Scientist: The target is a VapC-family toxin from an archaeon, a PIN domain ribonuclease, which is an enzyme that cuts RNA. Its sequence, possibly one domain of the protein, is: MRFLDANIFIYAYYKPKRELTEEQKIMKERAKEIVRRINDGEEVITTVVHISEVCNILKRAMKLHDLQTFLIGLYSMDNVKIVDVSENLYFTAIGLMDEFKLDPNDCLAVLVMEKESINEIYTFDKGFDNVSWIKRLP
The binder is a nanobody, a single antibody domain that binds through three loops, CDR1, CDR2 and CDR3. The starting design is: EVQLVESGGGLVQAGGSLGLSCSASGLLIRGYTMGWYRQAPGKQREFVARINVLILPDYADTVKGRFTISRDNAKNTVYLQMNSLKPEDTAVYYCSSRYGSGPPYWGQGTLVTVSS
Where on the target does it sit?

Colleague: Mostly on helices. Target residues Phe9, Tyr13, Phe70, Leu74 and Met77 offer greasy surface, while Arg36, Asn39, Asp40 and Asp78 offer charge and hydrogen bonds. Numbering runs sequentially along each chain. Structures and outcomes here are all computed: each result is a predicted change in binding, and nothing has been measured.

Scientist: Step 1 is G100Q, in the binder's CDR3. How does it fare?

Colleague: It is predicted to boost binding by a wide margin, and becomes the current lead. Gly100 has no side chain and only grazes the target's Asn39 and Asp40. Gln100 lies against Asp40 and Gly41, so the likely benefit is extra polar surface beside a polar stretch of target.

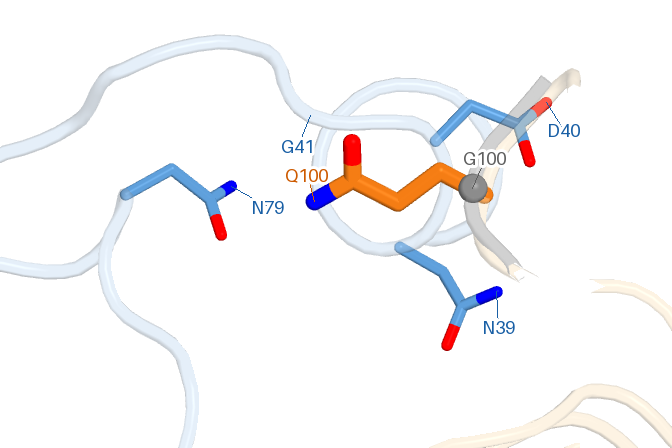
Close-up of G100Q, with the old side chain gray, the new one orange, and target residues Asn39, Asp40, Gly41 and Asn79 blue. Dashes in these pictures mark polar contacts in a single prediction; the discussion ignores those that don't recur across predictions.

Scientist: Step 2 is N52Q, in CDR2. What does one extra carbon in that side chain do?

Colleague: The edit ranks lower, so the current lead keeps Asn52. The contacts don't explain why. Asn52 rests on the target's Asn39; Gln52 keeps that contact and adds Arg36, while the binder's Leu54 picks up Phe9.

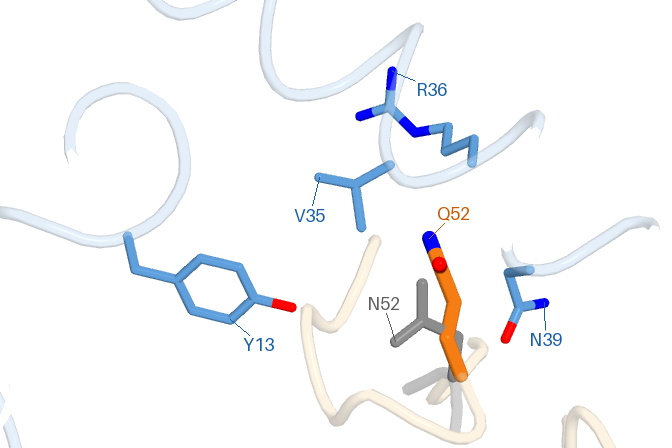
Close-up of N52Q beside target residues Tyr13, Val35, Arg36 and Asn39.

Scientist: Step 3 returns to CDR3 with Q100K. Does a positive charge suit that position?

Colleague: No, there is a large predicted loss, and Gln100 stays. On paper Lys100 looks good: it still lies against the target's Asp40 and Gly41, and it forms a salt bridge with Asp78. The contacts leave the drop unexplained. A new salt bridge is no guarantee of a better prediction.

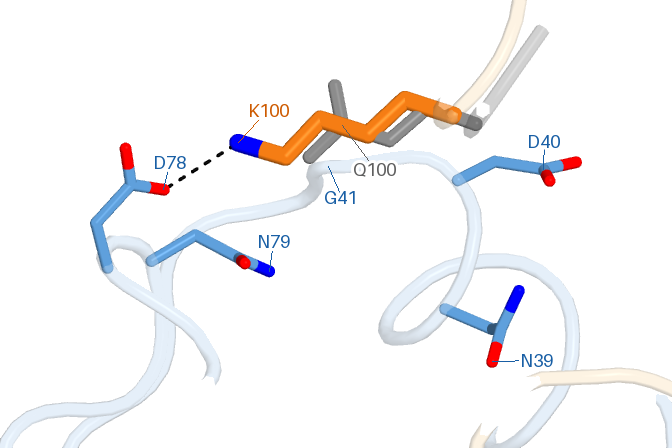
Close-up of Q100K beside target residues Asn39, Asp40, Gly41, Asp78 and Asn79.

Scientist: Step 4 pairs I55R, in CDR2, with Q100N, in CDR3. What happens?

Colleague: The pair is predicted to weaken binding greatly, and the current lead stands. Ile55 sits against the target's Asp66, Thr69 and Phe70, and Gln100 against Asp40 and Gly41. With both replaced, the model finds no binding arrangement it trusts, so there are no new contacts to read. Putting a charged side chain where a greasy one sat may be part of the problem, but the two edits can't be separated.

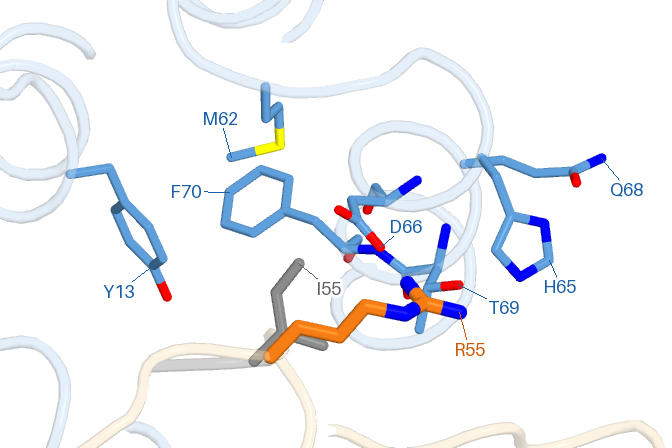
Close-up of I55R, laid onto the earlier design's pose, beside target residues Tyr13, Met62, His65, Asp66, Gln68, Thr69 and Phe70.

Scientist: Step 5 keeps Q100N but uses I55S instead. Does a small, uncharged residue at 55 change the picture?

Colleague: It doesn't: this pair also ranks far lower, again without a trustworthy pose, and neither edit is kept. Serine is small and polar, so it probably can't replace the greasy surface Ile55 offers to Phe70. Still, Q100N is present in both steps and may carry much of the blame.

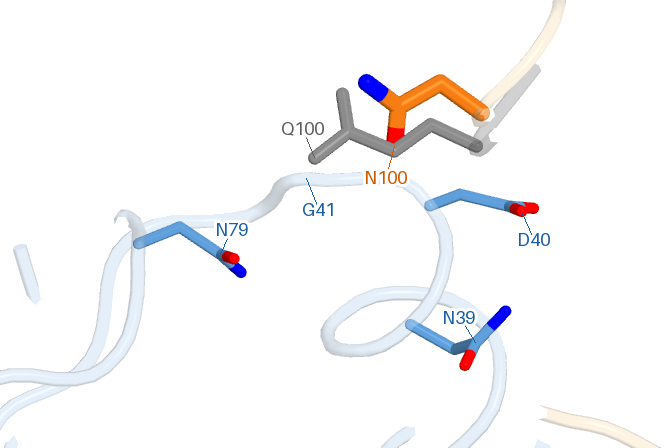
Close-up of Q100N, laid onto the earlier design's pose, beside target residues Asn39, Asp40, Gly41 and Asn79.

Scientist: Step 6 is V53Q, in CDR2. Can a polar side chain work there?

Colleague: It is predicted to impair binding, so Val53 remains. The backbone at 53 hydrogen-bonds to the target's Asn39 with either residue. Val53 also packs against Gly73; Gln53 instead hydrogen-bonds to the backbone of Gly73 and touches Met77. Perhaps burying a polar side chain here costs more than the new hydrogen bond returns.

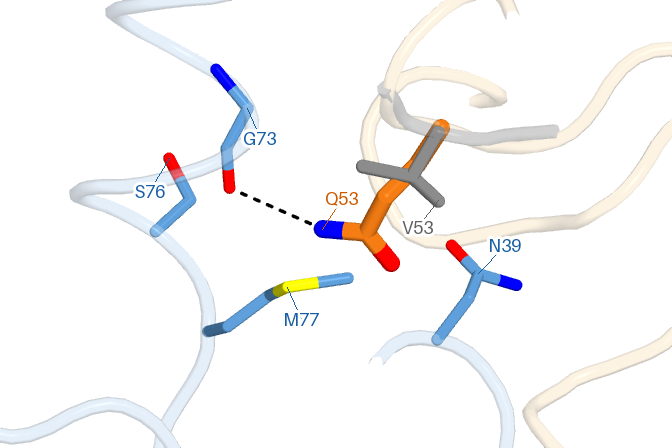
Close-up of V53Q beside target residues Asn39, Gly73, Ser76 and Met77.

Scientist: Step 7 combines L54E and L56V, both in CDR2. How does that pair rank?

Colleague: Far lower, and the current lead is unchanged. Leu54 nestles among the target's Phe70, Gly73, Leu74 and Met77, and its backbone hydrogen-bonds to Tyr13. Leu56 covers Tyr13, Lys32 and Val35. With both edits, no reliable pose emerges. A negative charge at 54 is a poor match for such greasy neighbors, though the test doesn't isolate it from the trimmed side chain at 56.

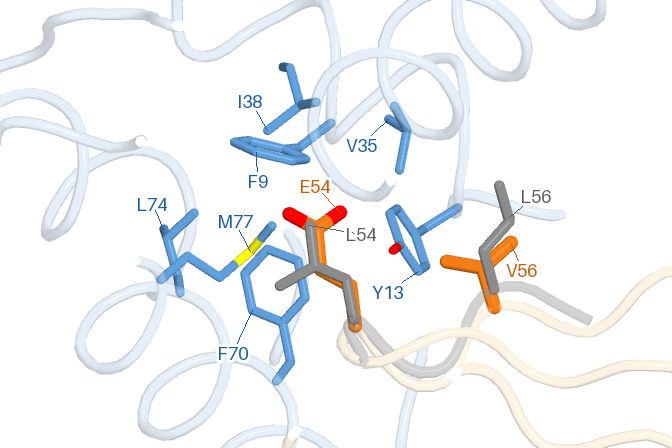
Close-up of L54E and L56V, laid onto the earlier design's pose, beside target residues Phe9, Tyr13, Val35, Ile38, Phe70, Leu74 and Met77.

Scientist: Step 8 is S101A, in CDR3. Does losing the hydroxyl matter?

Colleague: Hardly: predicted binding stays about level, and the current lead keeps Ser101. Ser101 only grazes the target's Asp40, while Ala101 rests against it. The hydroxyl seems to contribute little.

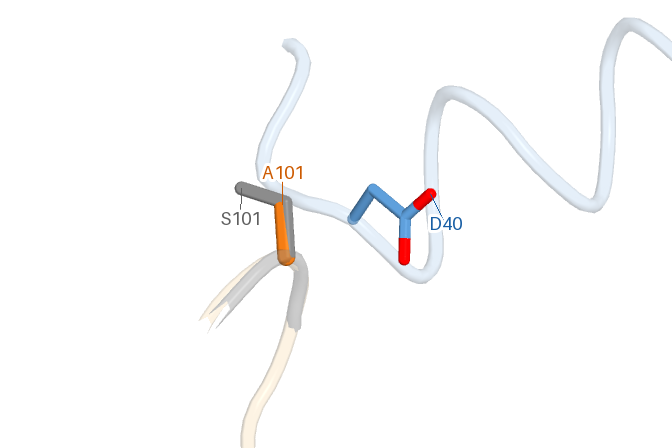
Close-up of S101A beside target residue Asp40.

Scientist: Step 9 goes back to the two leucines with L54F and L56W. Are larger greasy side chains any use?

Colleague: This pair brings a large predicted loss, and both leucines stay. The edits keep the greasy character but add bulk at two neighboring positions, and the model again can't place the binder with confidence. Size is the plausible culprit, with no way to tell which residue matters more.

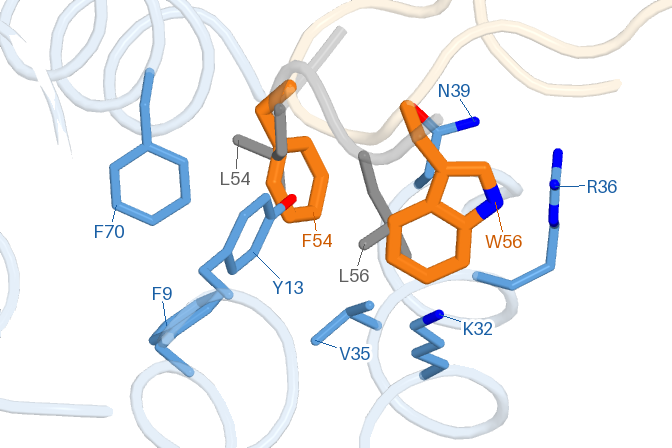
Close-up of L54F and L56W beside target residues Phe9, Tyr13, Lys32, Val35, Arg36, Asn39 and Phe70.

Scientist: Step 10 is Q100L. What if position 100 is greasy?

Colleague: It is predicted to diminish binding sharply, so Gln100 holds its place. Leu100 still touches the target's Asp40 but loses Gly41. A nonpolar side chain probably suits this polar spot poorly, although Lys100 shows that being polar isn't enough by itself.

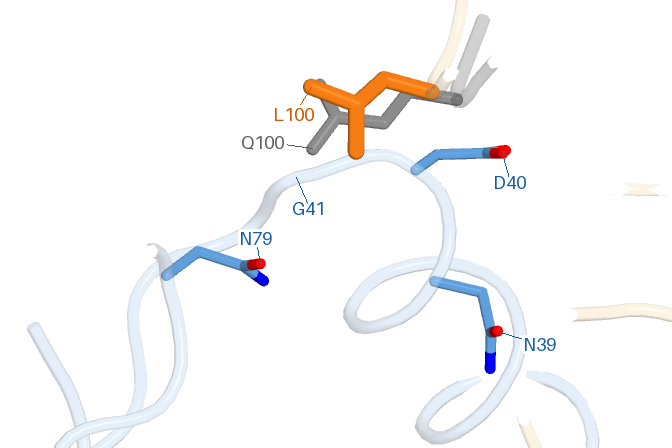
Close-up of Q100L beside target residues Asn39, Asp40, Gly41 and Asn79.

Scientist: Step 11 adds P57I, in CDR2, to S101A. Does position 57 matter?

Colleague: The pair ranks about even with the current lead, which stays as it is. Neither Pro57 nor Ile57 holds a steady contact with the target, which fits the flat result, and Ala101 touches Asp40 as before. One detail stands out: the binder's Arg50 now lies close to the target's Arg36, two positive charges side by side.

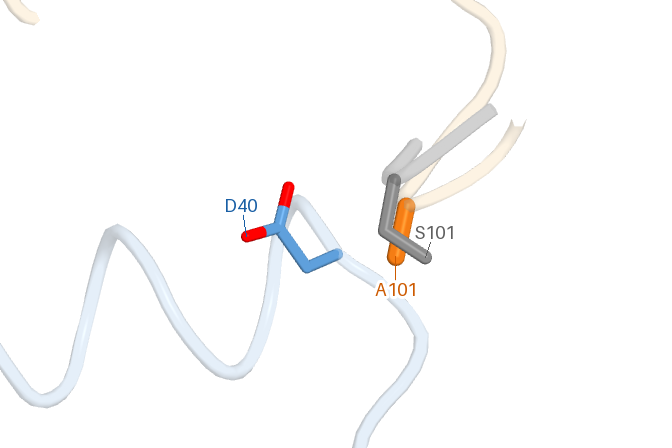
Close-up of S101A, from the pair with P57I, beside target residue Asp40.

Scientist: Step 12 joins R50D to N52Q, both in CDR2. What does this pair do?

Colleague: It is predicted to improve binding, and both edits enter the current lead. Arg50 has no steady contact, whereas Asp50 forms a salt bridge with the target's Arg36. Gln52 packs against Arg36 and Asn39. Elsewhere, Leu54 reaches Phe9, and Tyr99 and Gln100 hydrogen-bond to Asp78, while Ile55 gives up Phe70. N52Q ranks lower by itself in step 2, so R50D appears to turn the result around, plausibly by placing a negative charge opposite a positive one. R50D alone is untested.

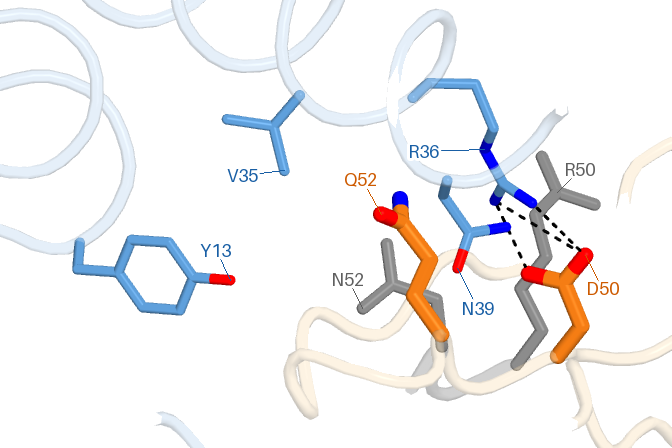
Close-up of R50D and N52Q beside target residues Tyr13, Val35, Arg36 and Asn39.

Scientist: Step 13 is Q52P. With Asp50 in place, can proline take over at 52?

Colleague: It ranks far lower, and Gln52 is retained. Pro52 keeps the target's Asn39 but loses Arg36. Nearby, Leu54 drops its contact with Gly73 and Ile55 its contact with Thr69. The shorter, nonpolar proline probably can't replace what glutamine offers to Arg36.

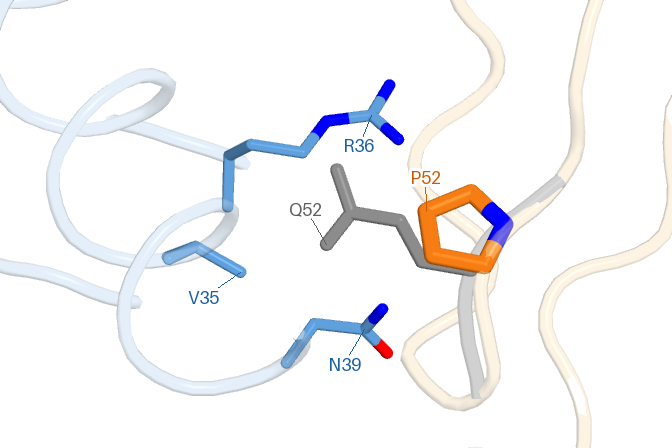
Close-up of Q52P beside target residues Val35, Arg36 and Asn39.

Scientist: Step 14 moves to CDR1 with L28T and G31K. What do they bring?

Colleague: A predicted gain, and both edits join the current lead. Gly31 touches nothing steadily; Lys31 packs against the target's Ser76 and forms a salt bridge with Asp78. Arg30 also comes to rest on Ser76, while Gln100 loses its hydrogen bond to Asp78. Position 28 has no steady contact before or after. The new charge pair makes G31K the likelier contributor, but neither edit is tested alone.

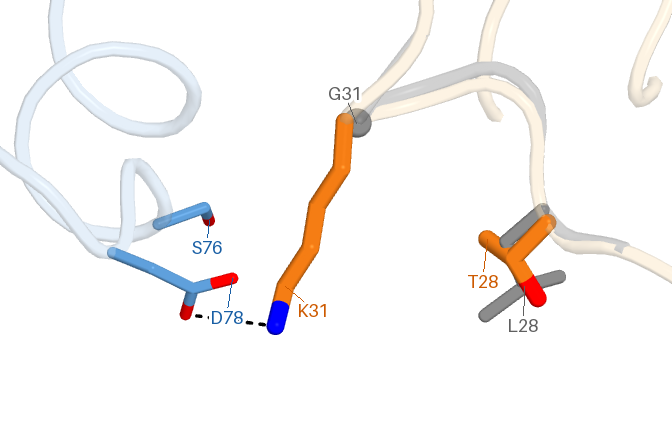
Close-up of L28T and G31K beside target residues Ser76 and Asp78.

Scientist: Step 15 is L56F, this time without a partner. Does an aromatic ring fit there?

Colleague: It is predicted to weaken binding, so Leu56 stays. Phe56 still covers the target's Tyr13 and Lys32 but loses Val35. The larger ring may simply fit less well than leucine.

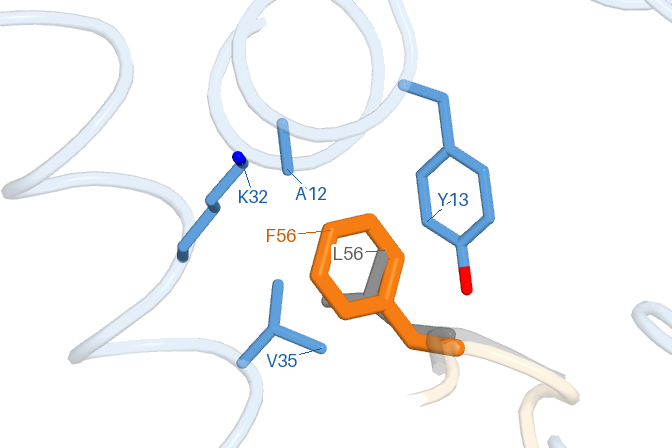
Close-up of L56F beside target residues Ala12, Tyr13, Lys32 and Val35.

Scientist: Step 16 is T33N, in CDR1. Is another hydrogen-bonding side chain as good?

Colleague: Far from it: the predicted loss is large, and Thr33 remains. Thr33 hydrogen-bonds to the target's Asn39; Asn33 does so to that residue's backbone. Gln52 and the backbone of Leu54 gain hydrogen bonds to Asn39 too, but Arg30 leaves Ser76 and Asp58 loses its salt bridge with Arg36. Losing that charge pair may outweigh the gains.

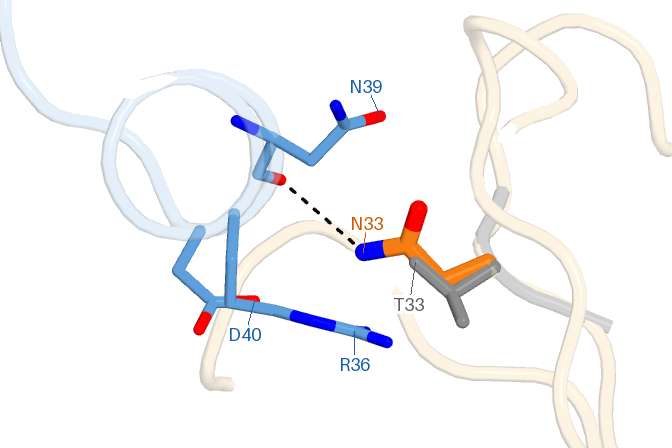
Close-up of T33N beside target residues Arg36, Asn39 and Asp40.

Scientist: Step 17 pairs L54Q with S101T. Can position 54 be polar without being charged?

Colleague: The pair ranks far lower, and the current lead is untouched. Leu54 now packs against the target's Phe9, Phe70, Gly73, Leu74 and Met77, and the backbone of Ser101 hydrogen-bonds with that of Asp40. With both edits, the model has no dependable pose. Polar glutamine suits that greasy pocket poorly, though S101T may also contribute.

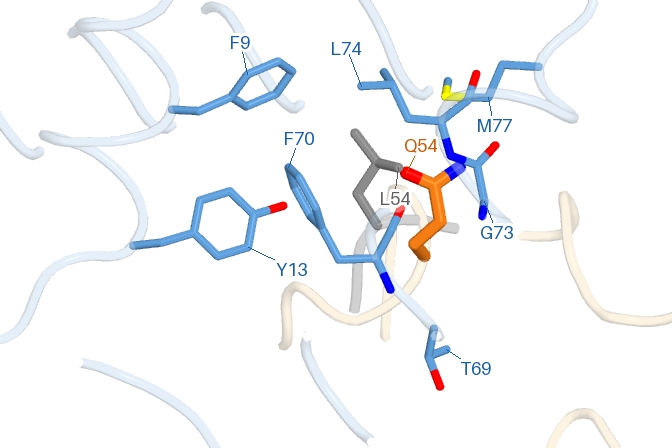
Close-up of L54Q, laid onto the earlier design's pose, beside target residues Phe9, Tyr13, Thr69, Phe70, Gly73, Leu74 and Met77.

Scientist: Step 18 combines R30Y, in CDR1, with D58N, in CDR2. What changes?

Colleague: The pair is predicted to impair binding, and neither edit is adopted. Tyr30 rests on the target's Ser76 just as Arg30 does. Asn58, however, barely meets Arg36, where Asp58 forms a salt bridge. The lost charge pair is a reasonable explanation, but the edits aren't separated.

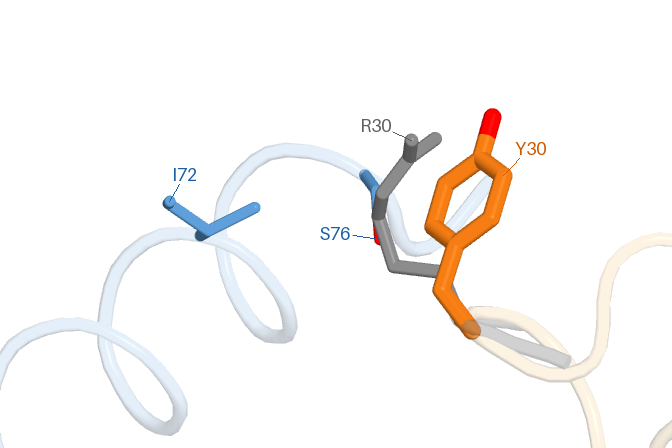
Close-up of R30Y beside target residues Ile72 and Ser76.

Scientist: Which design is the overall best, then?

Colleague: The one from step 14, carrying G100Q, R50D, N52Q, L28T and G31K. It ranks far above the start, and its predicted interface is confident. Its sequence is: EVQLVESGGGLVQAGGSLGLSCSASGLTIRKYTMGWYRQAPGKQREFVADIQVLILPDYADTVKGRFTISRDNAKNTVYLQMNSLKPEDTAVYYCSSRYQSGPPYWGQGTLVTVSS

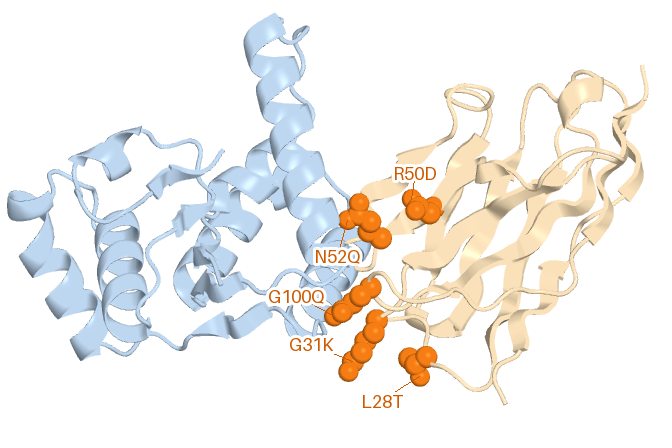
The whole final complex, with the target pale blue, the binder pale orange, and the side chains that differ from the start shown as orange spheres.

Scientist: So what does this target want from a binder?

Colleague: The predictions favor a greasy center in CDR2. Leu54 faces Phe9, Phe70, Leu74 and Met77, with Ile55 and Leu56 alongside. Phenylalanine at 56 ranks lower by itself; the other swaps at these three positions fail only in pairs, so their individual costs stay uncertain. Val53 is also favored over glutamine.

Around that center, charge should be matched. Asp50 and Asp58 face the target's Arg36, Arg98 pairs with Asp40, and Lys31 pairs with Asp78. Arg98 is never varied, and the cases for 31, 50 and 58 rest on paired edits. Thr33 is favored over asparagine for meeting Asn39, and Gln52 over proline once Asp50 is present.

At position 100, glutamine is favored over glycine, lysine and leucine; asparagine appears only in failed pairs. Position 101 tolerates alanine, and 57 looks permissive.

What to avoid is polar or oversized side chains in the greasy center, a positive charge facing Arg36, and trust in any new contact merely because it looks favorable: Lys100 gains a salt bridge and still ranks far lower.